The binder, a nanobody, covers a surface of the probable septum site-determining protein MinC from Alphaproteobacteria that is built mainly from β-strands, with adjoining loops and a short stretch of helix. Aliphatic side chains lie alongside acidic and basic ones across this patch.

Target sequence: MFRAVSLAPQAPAAEWLVLLDGALKRDPTLFDDKAVILDVAGLKPSASELESLIAELSTRRLRLLGIEGADSALPPTLPPRLVGGRPQGETLEAPAGPEEKPGVSSLTIEGSVRSGQSIVHPEGDVTVMGSVSSGAEILAGGSIHVYGALRGRAIAGAAKNPRARIYCRKFEPELLGIDRLVRTAEDMGTHLRGQAVQIWSDGGAIKIAALG

Starting nanobody sequence: QVQLQESGGGLVQAGGSLRLSCAASGRTSGILATGWYRQAPGKEREFVATIIIGGITKYADSVKGRFTISRDNAKNTVYLQMNSLKPEDTAVYYCAASTRFHGRSYEDPEDYDYWGQGTQVTVSS

Co-folded model of the target and the binder:
Amino acid sequence: MFRAVSLAPQAPAAEWLVLLDGALKRDPTLFDDKAVILDVAGLKPSASELESLIAELSTRRLRLLGIEGADSALPPTLPPRLVGGRPQGETLEAPAGPEEKPGVSSLTIEGSVRSGQSIVHPEGDVTVMGSVSSGAEILAGGSIHVYGALRGRAIAGAAKNPRARIYCRKFEPELLGIDRLVRTAEDMGTHLRGQAVQIWSDGGAIKIAALG
Amino acid sequence: QVQLQESGGGLVQAGGSLRLSCAASGRTSGILATGWYRQAPGKEREFVATIIIGGITKYADSVKGRFTISRDNAKNTVYLQMNSLKPEDTAVYYCAASTRFHGRSYEDPEDYDYWGQGTQVTVSS
């Protein structure tokens, strides 16, 4: 359902909030559909300071899932304390480890994505050095590059980036998507099957053209 | 056009288990999410669980830890494994499927385009 991200405020919290407000002004949707884990180890707040920080985050519409790095038991009115990592979410995204600031990052899969496997990378591009099998799925916030056959399902620019593209060496997909636009194999015809193609959106429609 | 058929409902004692199946037919390659809802007599239809493209799952708080949603793409079937059943779980269970992608949670019934006819689950004490 939700992808979780971790925020690690630094002292002083008021200045950190100004930086957060600047990021939200540049992109008001920055945390849409995301749960937030608040890592306070670098801030080491008192219980009252933590309550104040949580109240400030609430006014900014962040969905706080839990708190990490607190030294003491939390009041029952606060989000649950997390120990040893992020909460067990229902998503395959793994935001545990170091926080990454919002932005584009690139994920490269050195081989193929096999049937039953799913790659979810909302932070940026996904590159697959092999093929994407039937029954495999890729969701990317950026573009998708498949240096093999694309037989499964691929959505680039997942709901936020209509300028993302999909590239593959052999065009045989079950489903394609760019942003919110999706097309199934039944909707695409057969004239480009087996060819190297690029895929993009233009004028509210998915376009497909041979690469060479 | 997607058609959904639920199966696996029935009568079970509290503490027992059932596995519901939702078999999809028609243009199933366009299904981006499949969810389960339930409706007890006199109550509104309630979200139970959903599985979304990418293998992402979500559960209502009332069933977390007891229910597991899964899918078998080769059979175009989504399953709801219901363990540790309680009398409060008694309801008609509906399968729903969405062919739209809009980058938000699939918990809202309005996110789903196709609905099955439902299967009765009755949990006796």

Every structure and every effect on binding described here comes from computational prediction, and none has been measured. Residues are numbered sequentially along each chain, without an antibody numbering scheme.

In the starting model, the binder's CDR1 supplies a salt bridge from Arg27 to target Asp187, backbone hydrogen bonds from Ser29 and Ile31 to target Arg153, and packing from Leu32 against target Leu175 and Val182. In CDR2, Ile53 rests on target Glu137 and Ile155. That glutamate also forms a backbone hydrogen bond with binder Gly54 and a salt bridge with framework Arg71. CDR3 sets Phe101 against a group of nonpolar target residues. Each round edits the template, meaning the best design so far, and is compared with it.

Round 1 combines p.Ser29Ile in CDR1 with p.Lys58Met in CDR2, and the variant is predicted to bind far more weakly. Besides its backbone bond to target Arg153, Ser29 hydrogen-bonds to target Glu186, whereas Lys58 has no consistent partner. The variant cannot be placed reliably on the target. Isoleucine lacks the hydroxyl and branches close to the backbone, which may disturb the loop, but the two edits cannot be separated.

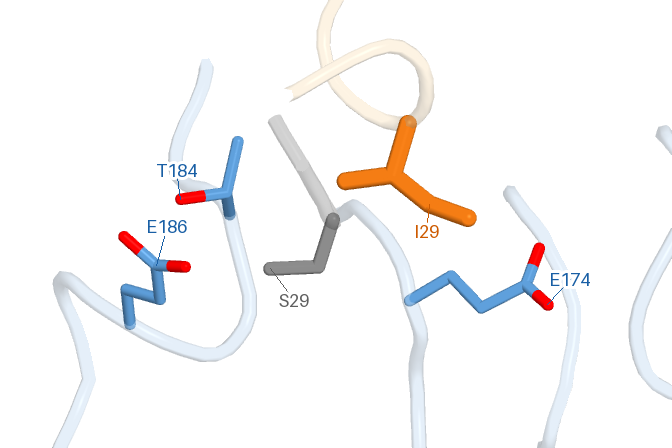
The p.Ser29Ile edit is shown with the old side chain in gray, the new one in orange, and target Glu174, Thr184 and Glu186 in blue. Dashes in these pictures mark polar contacts in a single prediction; some don't hold up in repeat predictions, and the text doesn't count them.

Round 2, p.Phe101Ile in CDR3, is predicted to diminish binding greatly. The template's phenyl ring lies against target Leu139, Ile155, Ala158 and Ala159, and with isoleucine no dependable binding mode emerges. Both side chains are hydrophobic, so the ring's reach and flat shape probably matter too.

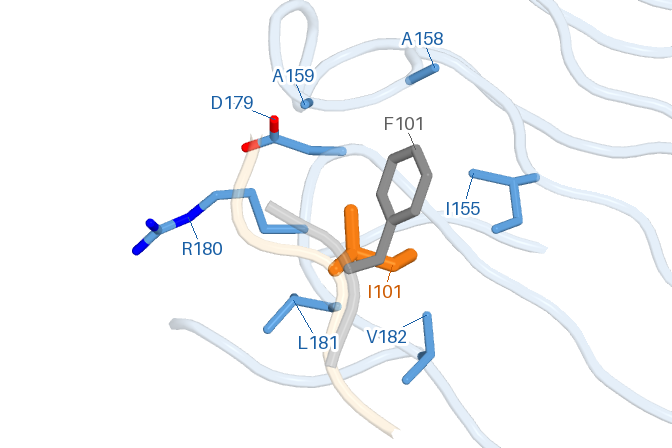
The p.Phe101Ile variant is overlaid on the template's pose near target Ile155, Ala158, Ala159 and Val182.

In round 3, p.Glu107Gln in CDR3 is predicted to leave binding about the same. Neither residue keeps a steady contact with the target, so although the modelled binder shifts, neutralizing this charge seems to matter little. The starting design remains the template.

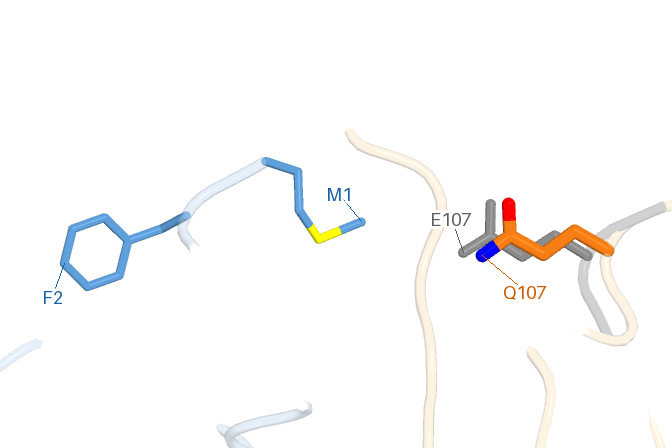
The p.Glu107Gln edit is shown with target Met1 and Phe2.

Round 4 makes p.Arg104His, also in CDR3, and the variant is expected to be a comparable binder. The pose moves again, but neither arginine nor histidine engages the target consistently, leaving no evident interaction to lose or gain here. The edit is not kept.

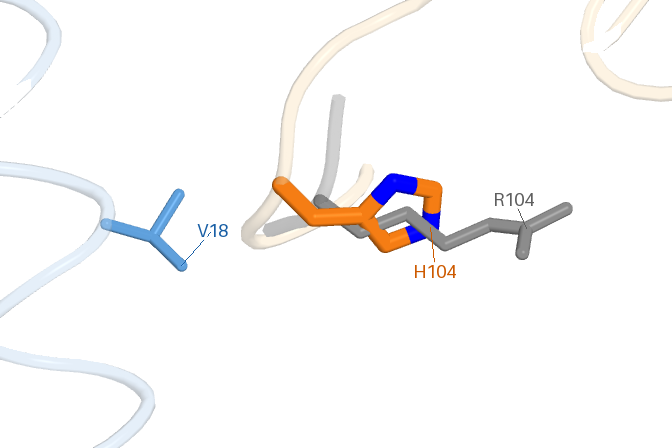
The p.Arg104His edit is shown with target Val18, with the template overlaid on the new pose.

Round 5, p.Phe101Gln, is predicted to destabilize the complex. The glutamine leaves the ring's partners, target Leu139, Ile155, Ala158 and Ala159, and lies against target Arg180 and Val182. The binder shifts, and its Ser29 loses the backbone hydrogen bond to target Arg153. A polar amide appears to be a poor anchor for this nonpolar patch, with consequences that reach another loop.

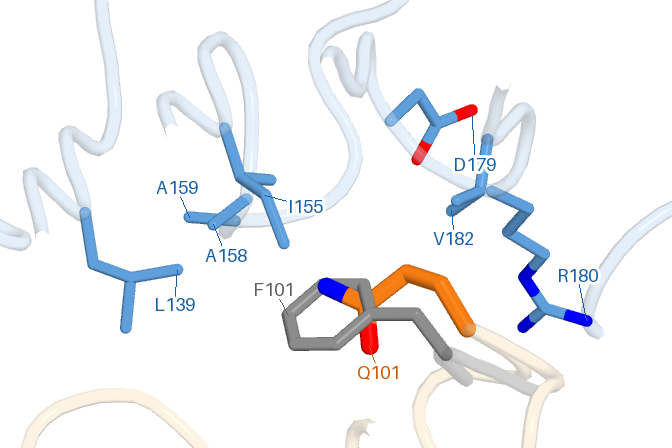
The p.Phe101Gln edit is shown among target Leu139, Ile155, Ala158, Arg180 and Val182.

Round 6 introduces p.Gly30Asp in CDR1, giving what is expected to be a much weaker binder. Gly30 only grazes target Leu175 and Thr184, and the aspartate variant has no well-defined placement. A carboxylate may be too bulky or too costly to bury beside the leucine, or the loop may need glycine's backbone freedom.

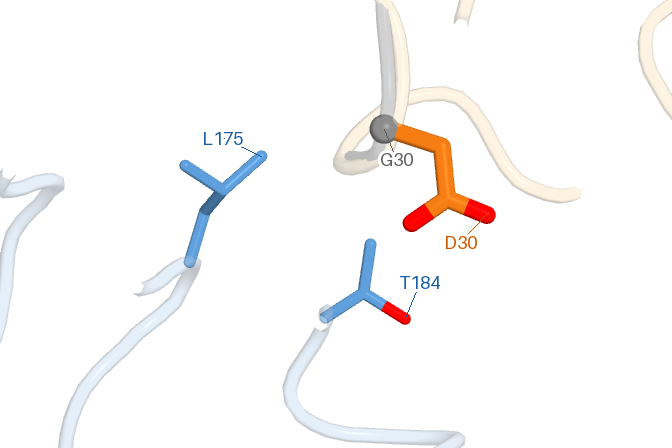
The p.Gly30Asp variant is overlaid on the template's pose beside target Leu175 and Thr184.

Round 7 pairs p.Gly55Leu in CDR2 with p.Ser105Glu in CDR3 and is predicted to destabilize the complex severely. Gly55 brushes target Ser118 and Glu137, while Ser105 makes no lasting contact. The variant yields no trustworthy complex. Leucine could crowd the target strands, although the added charge in CDR3 may also contribute.

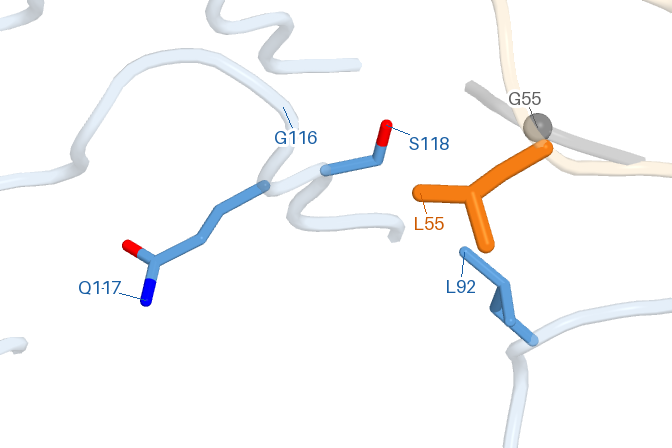
The p.Gly55Leu edit is overlaid on the template's pose near target Leu92, Gly116, Gln117 and Ser118.

In round 8, the CDR1 variant p.Arg27Tyr is predicted to bind far more weakly. Arg27 forms a salt bridge with Asp187 on the target helix, which neutral tyrosine cannot reproduce, and the binder's position becomes uncertain. This suggests that a long, positive side chain helps hold CDR1 at this acidic part of the site.

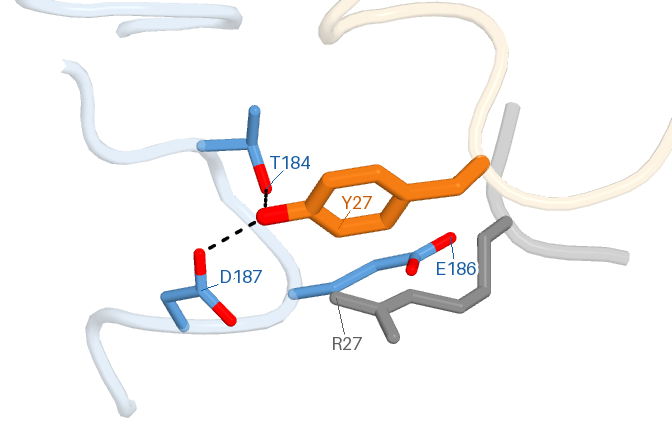
The p.Arg27Tyr edit is shown with target Thr184, Glu186 and Asp187.

In round 9, the CDR3 variant p.Glu107Gly is predicted to bind more tightly. The pose shifts, but neither residue touches the target steadily, so contacts at this position do not explain the gain. Glutamine also removes the charge, without benefit, so glycine may instead act through the conformation of the loop. This variant becomes the template.

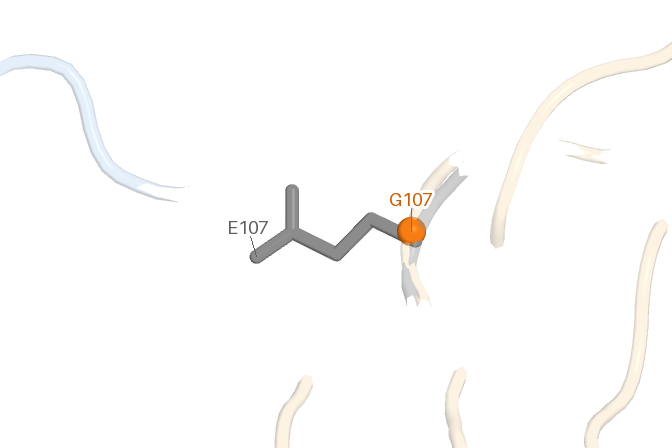
The p.Glu107Gly edit is shown with the previous template overlaid on the new pose and no target residue near enough to draw.

Round 10 combines p.Ile53Phe in CDR2 with p.Arg104Tyr in CDR3 and is predicted to boost binding. In the template, Ile53 meets target Glu137, Arg153 and Ile155. Phe53 keeps these partners and adds target Ile138, Leu139 and Ala154. Tyr104 also settles against target Leu139, where Arg104 has no stable contact. The rings plausibly cover the strands' nonpolar surface more fully, though neither edit can be credited alone. Both are carried forward.

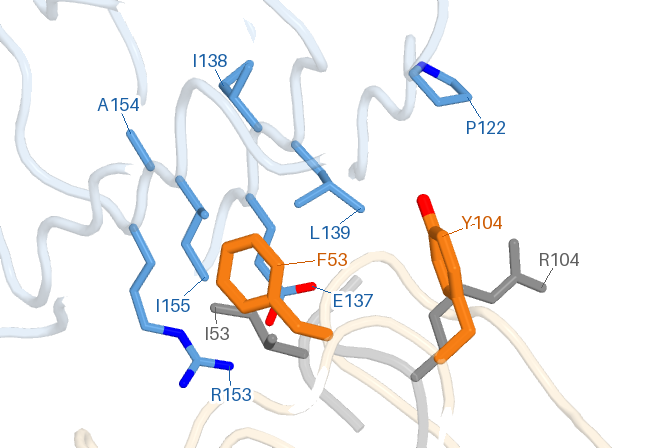
The p.Ile53Phe and p.Arg104Tyr edits are shown with target Pro122, Glu137, Ile138, Leu139, Arg153, Ala154 and Ile155.

Round 11, p.Phe101Leu, gives what is expected to be a weaker binder. Leucine retains the ring's contact with target Ile155 but trades target Leu139 and Ala158 for Arg180 and Val182. Glutamine makes a similar move, which supports the idea that an aromatic ring fits this patch better. Phe101 stays.

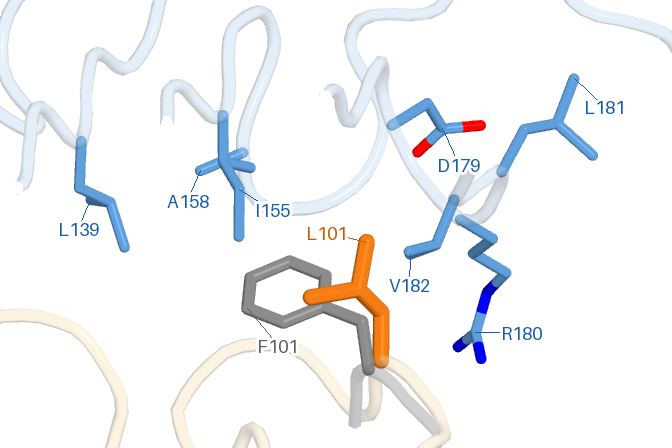
The p.Phe101Leu edit is shown among target Leu139, Ile155, Ala158, Arg180 and Val182.

Round 12 makes p.Gly54Tyr and p.Phe101Lys, which together are predicted to diminish binding sharply. In the template, Gly54 has its backbone hydrogen bond to target Glu137, and Phe101 covers target Leu139, Ile155 and Ala158. No reliable arrangement is found for the variant. Tyrosine may not fit where the backbone approaches so closely, and lysine brings charge to a nonpolar patch, so either could be responsible.

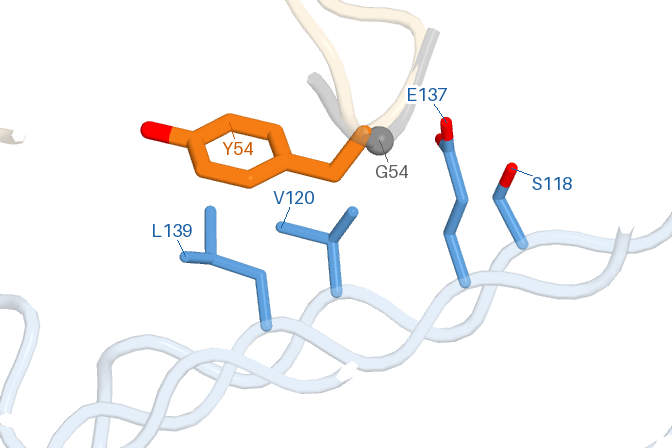
The p.Gly54Tyr edit is overlaid on the template's pose near target Ser118, Val120, Glu137 and Leu139.

Round 13 joins p.Arg27Tyr with p.Phe53Trp, and the variant is predicted to bind much more weakly. Arg27 only skims target Glu186 in this template, while Phe53 spans target Glu137 to Leu139 and Arg153 to Ile155. The variant's placement is too uncertain to interpret. Tryptophan may be oversized, but p.Arg27Tyr alone causes a large predicted loss in round 8 and could account for this one.

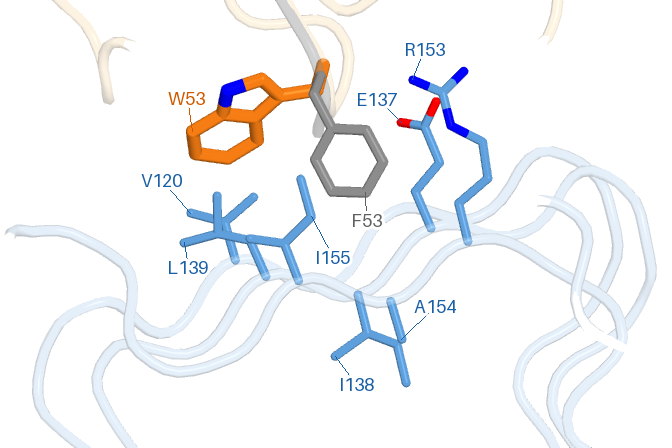
The p.Phe53Trp edit is shown with target Val120, Glu137, Leu139, Arg153 and Ile155.

Round 14 introduces p.Ser29Tyr in CDR1 and p.Ile56Met in CDR2, with essentially no change in predicted binding. Tyr29 preserves serine's backbone hydrogen bond to target Arg153 and adds packing against target Glu174. Met56 loses the light contact of Ile56 with target Val120 and Leu139, while binder Phe101 gains a backbone hydrogen bond to target Arg180. These changes may offset one another or may each be minor, but position 29 appears to have room for a large residue. The template is unchanged.

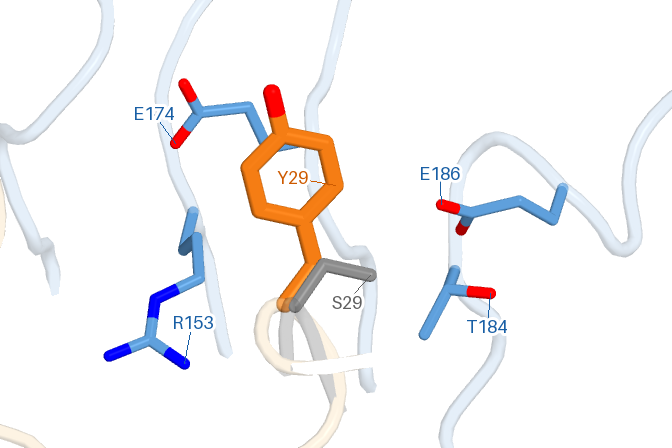
The p.Ser29Tyr edit is shown near target Arg153, Glu174, Thr184 and Glu186, with the template overlaid on the new pose.

Round 15, p.Phe53Met with p.Gly54Arg, is predicted to destabilize the complex greatly. These adjacent edits replace both the ring that spreads over the target strands and the glycine whose backbone bonds to target Glu137, and no convincing complex results. Flexible methionine may pack less well, and arginine may be crowded or repelled by target Arg153, but their separate effects are unknown.

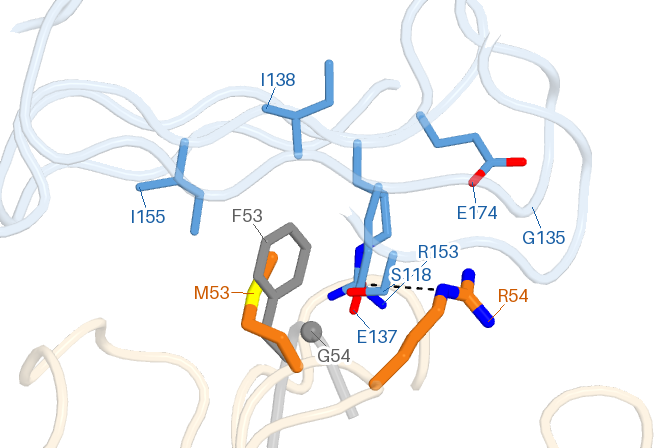
The p.Phe53Met and p.Gly54Arg edits are shown with target Ser118, Glu137, Arg153 and Ile155.

Round 16, p.Ser29Lys, is predicted to stabilize the complex. Like serine, lysine makes the backbone hydrogen bond to target Arg153, and it also lies along target Glu174 and forms a salt bridge with it. Tyrosine reaches the same glutamate in round 14 without a net gain, albeit alongside another edit, so the complementary charge is the likely advantage. The edit is kept.

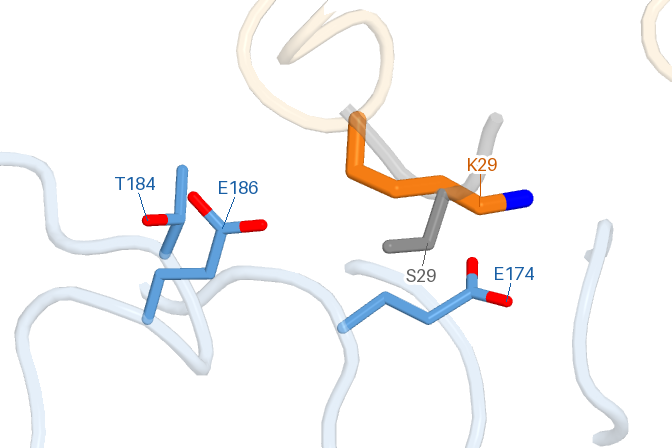
The p.Ser29Lys edit is shown with target Glu174, Thr184 and Glu186.

The best design of the series carries p.Ser29Lys, p.Ile53Phe, p.Arg104Tyr and p.Glu107Gly. Its interface is modelled with confidence, and it is expected to be a much stronger binder than the starting nanobody.

Final nanobody sequence: QVQLQESGGGLVQAGGSLRLSCAASGRTKGILATGWYRQAPGKEREFVATIIFGGITKYADSVKGRFTISRDNAKNTVYLQMNSLKPEDTAVYYCAASTRFHGYSYGDPEDYDYWGQGTQVTVSS

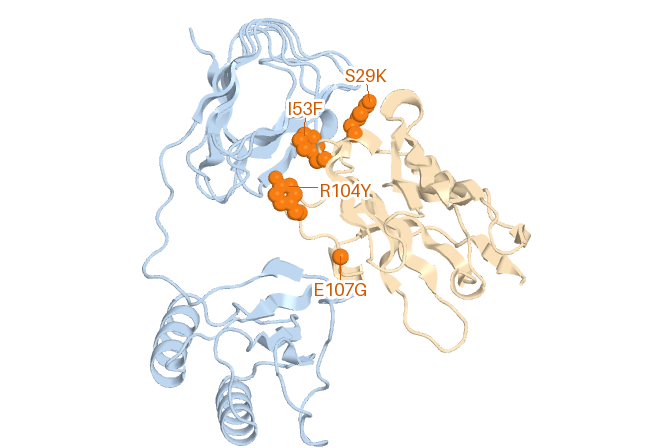
The whole final complex is shown with the target in pale blue, the binder in pale orange, and the side chains that differ from the start as orange spheres.

Against this target, the predictions favor aromatic packing on the strands combined with positive charges facing the acidic residues. Phenylalanine is preferred at binder position 101, over target Leu139, Ile155 and Ala158, where isoleucine, leucine and glutamine all diminish predicted binding. Binder Phe53 and Tyr104 are favored as a pair, with Phe53 making the broader contact. The favored charge pairs are binder Arg27 with target Glu186 and Asp187, and binder Lys29 with target Glu174. Binder Ile31, Leu32 and Arg71 are never varied, but their respective backbone bond, aliphatic packing and salt bridge appear in both the starting and final models. Away from direct contact, glycine is favored at binder position 107.

The predictions argue against replacing the binder's Phe101 ring, exchanging Arg27 for tyrosine, or placing aspartate at position 30. They also favor keeping binder Gly54 and Gly55 free of bulky side chains and avoiding isoleucine at position 29, although that evidence comes only from paired edits.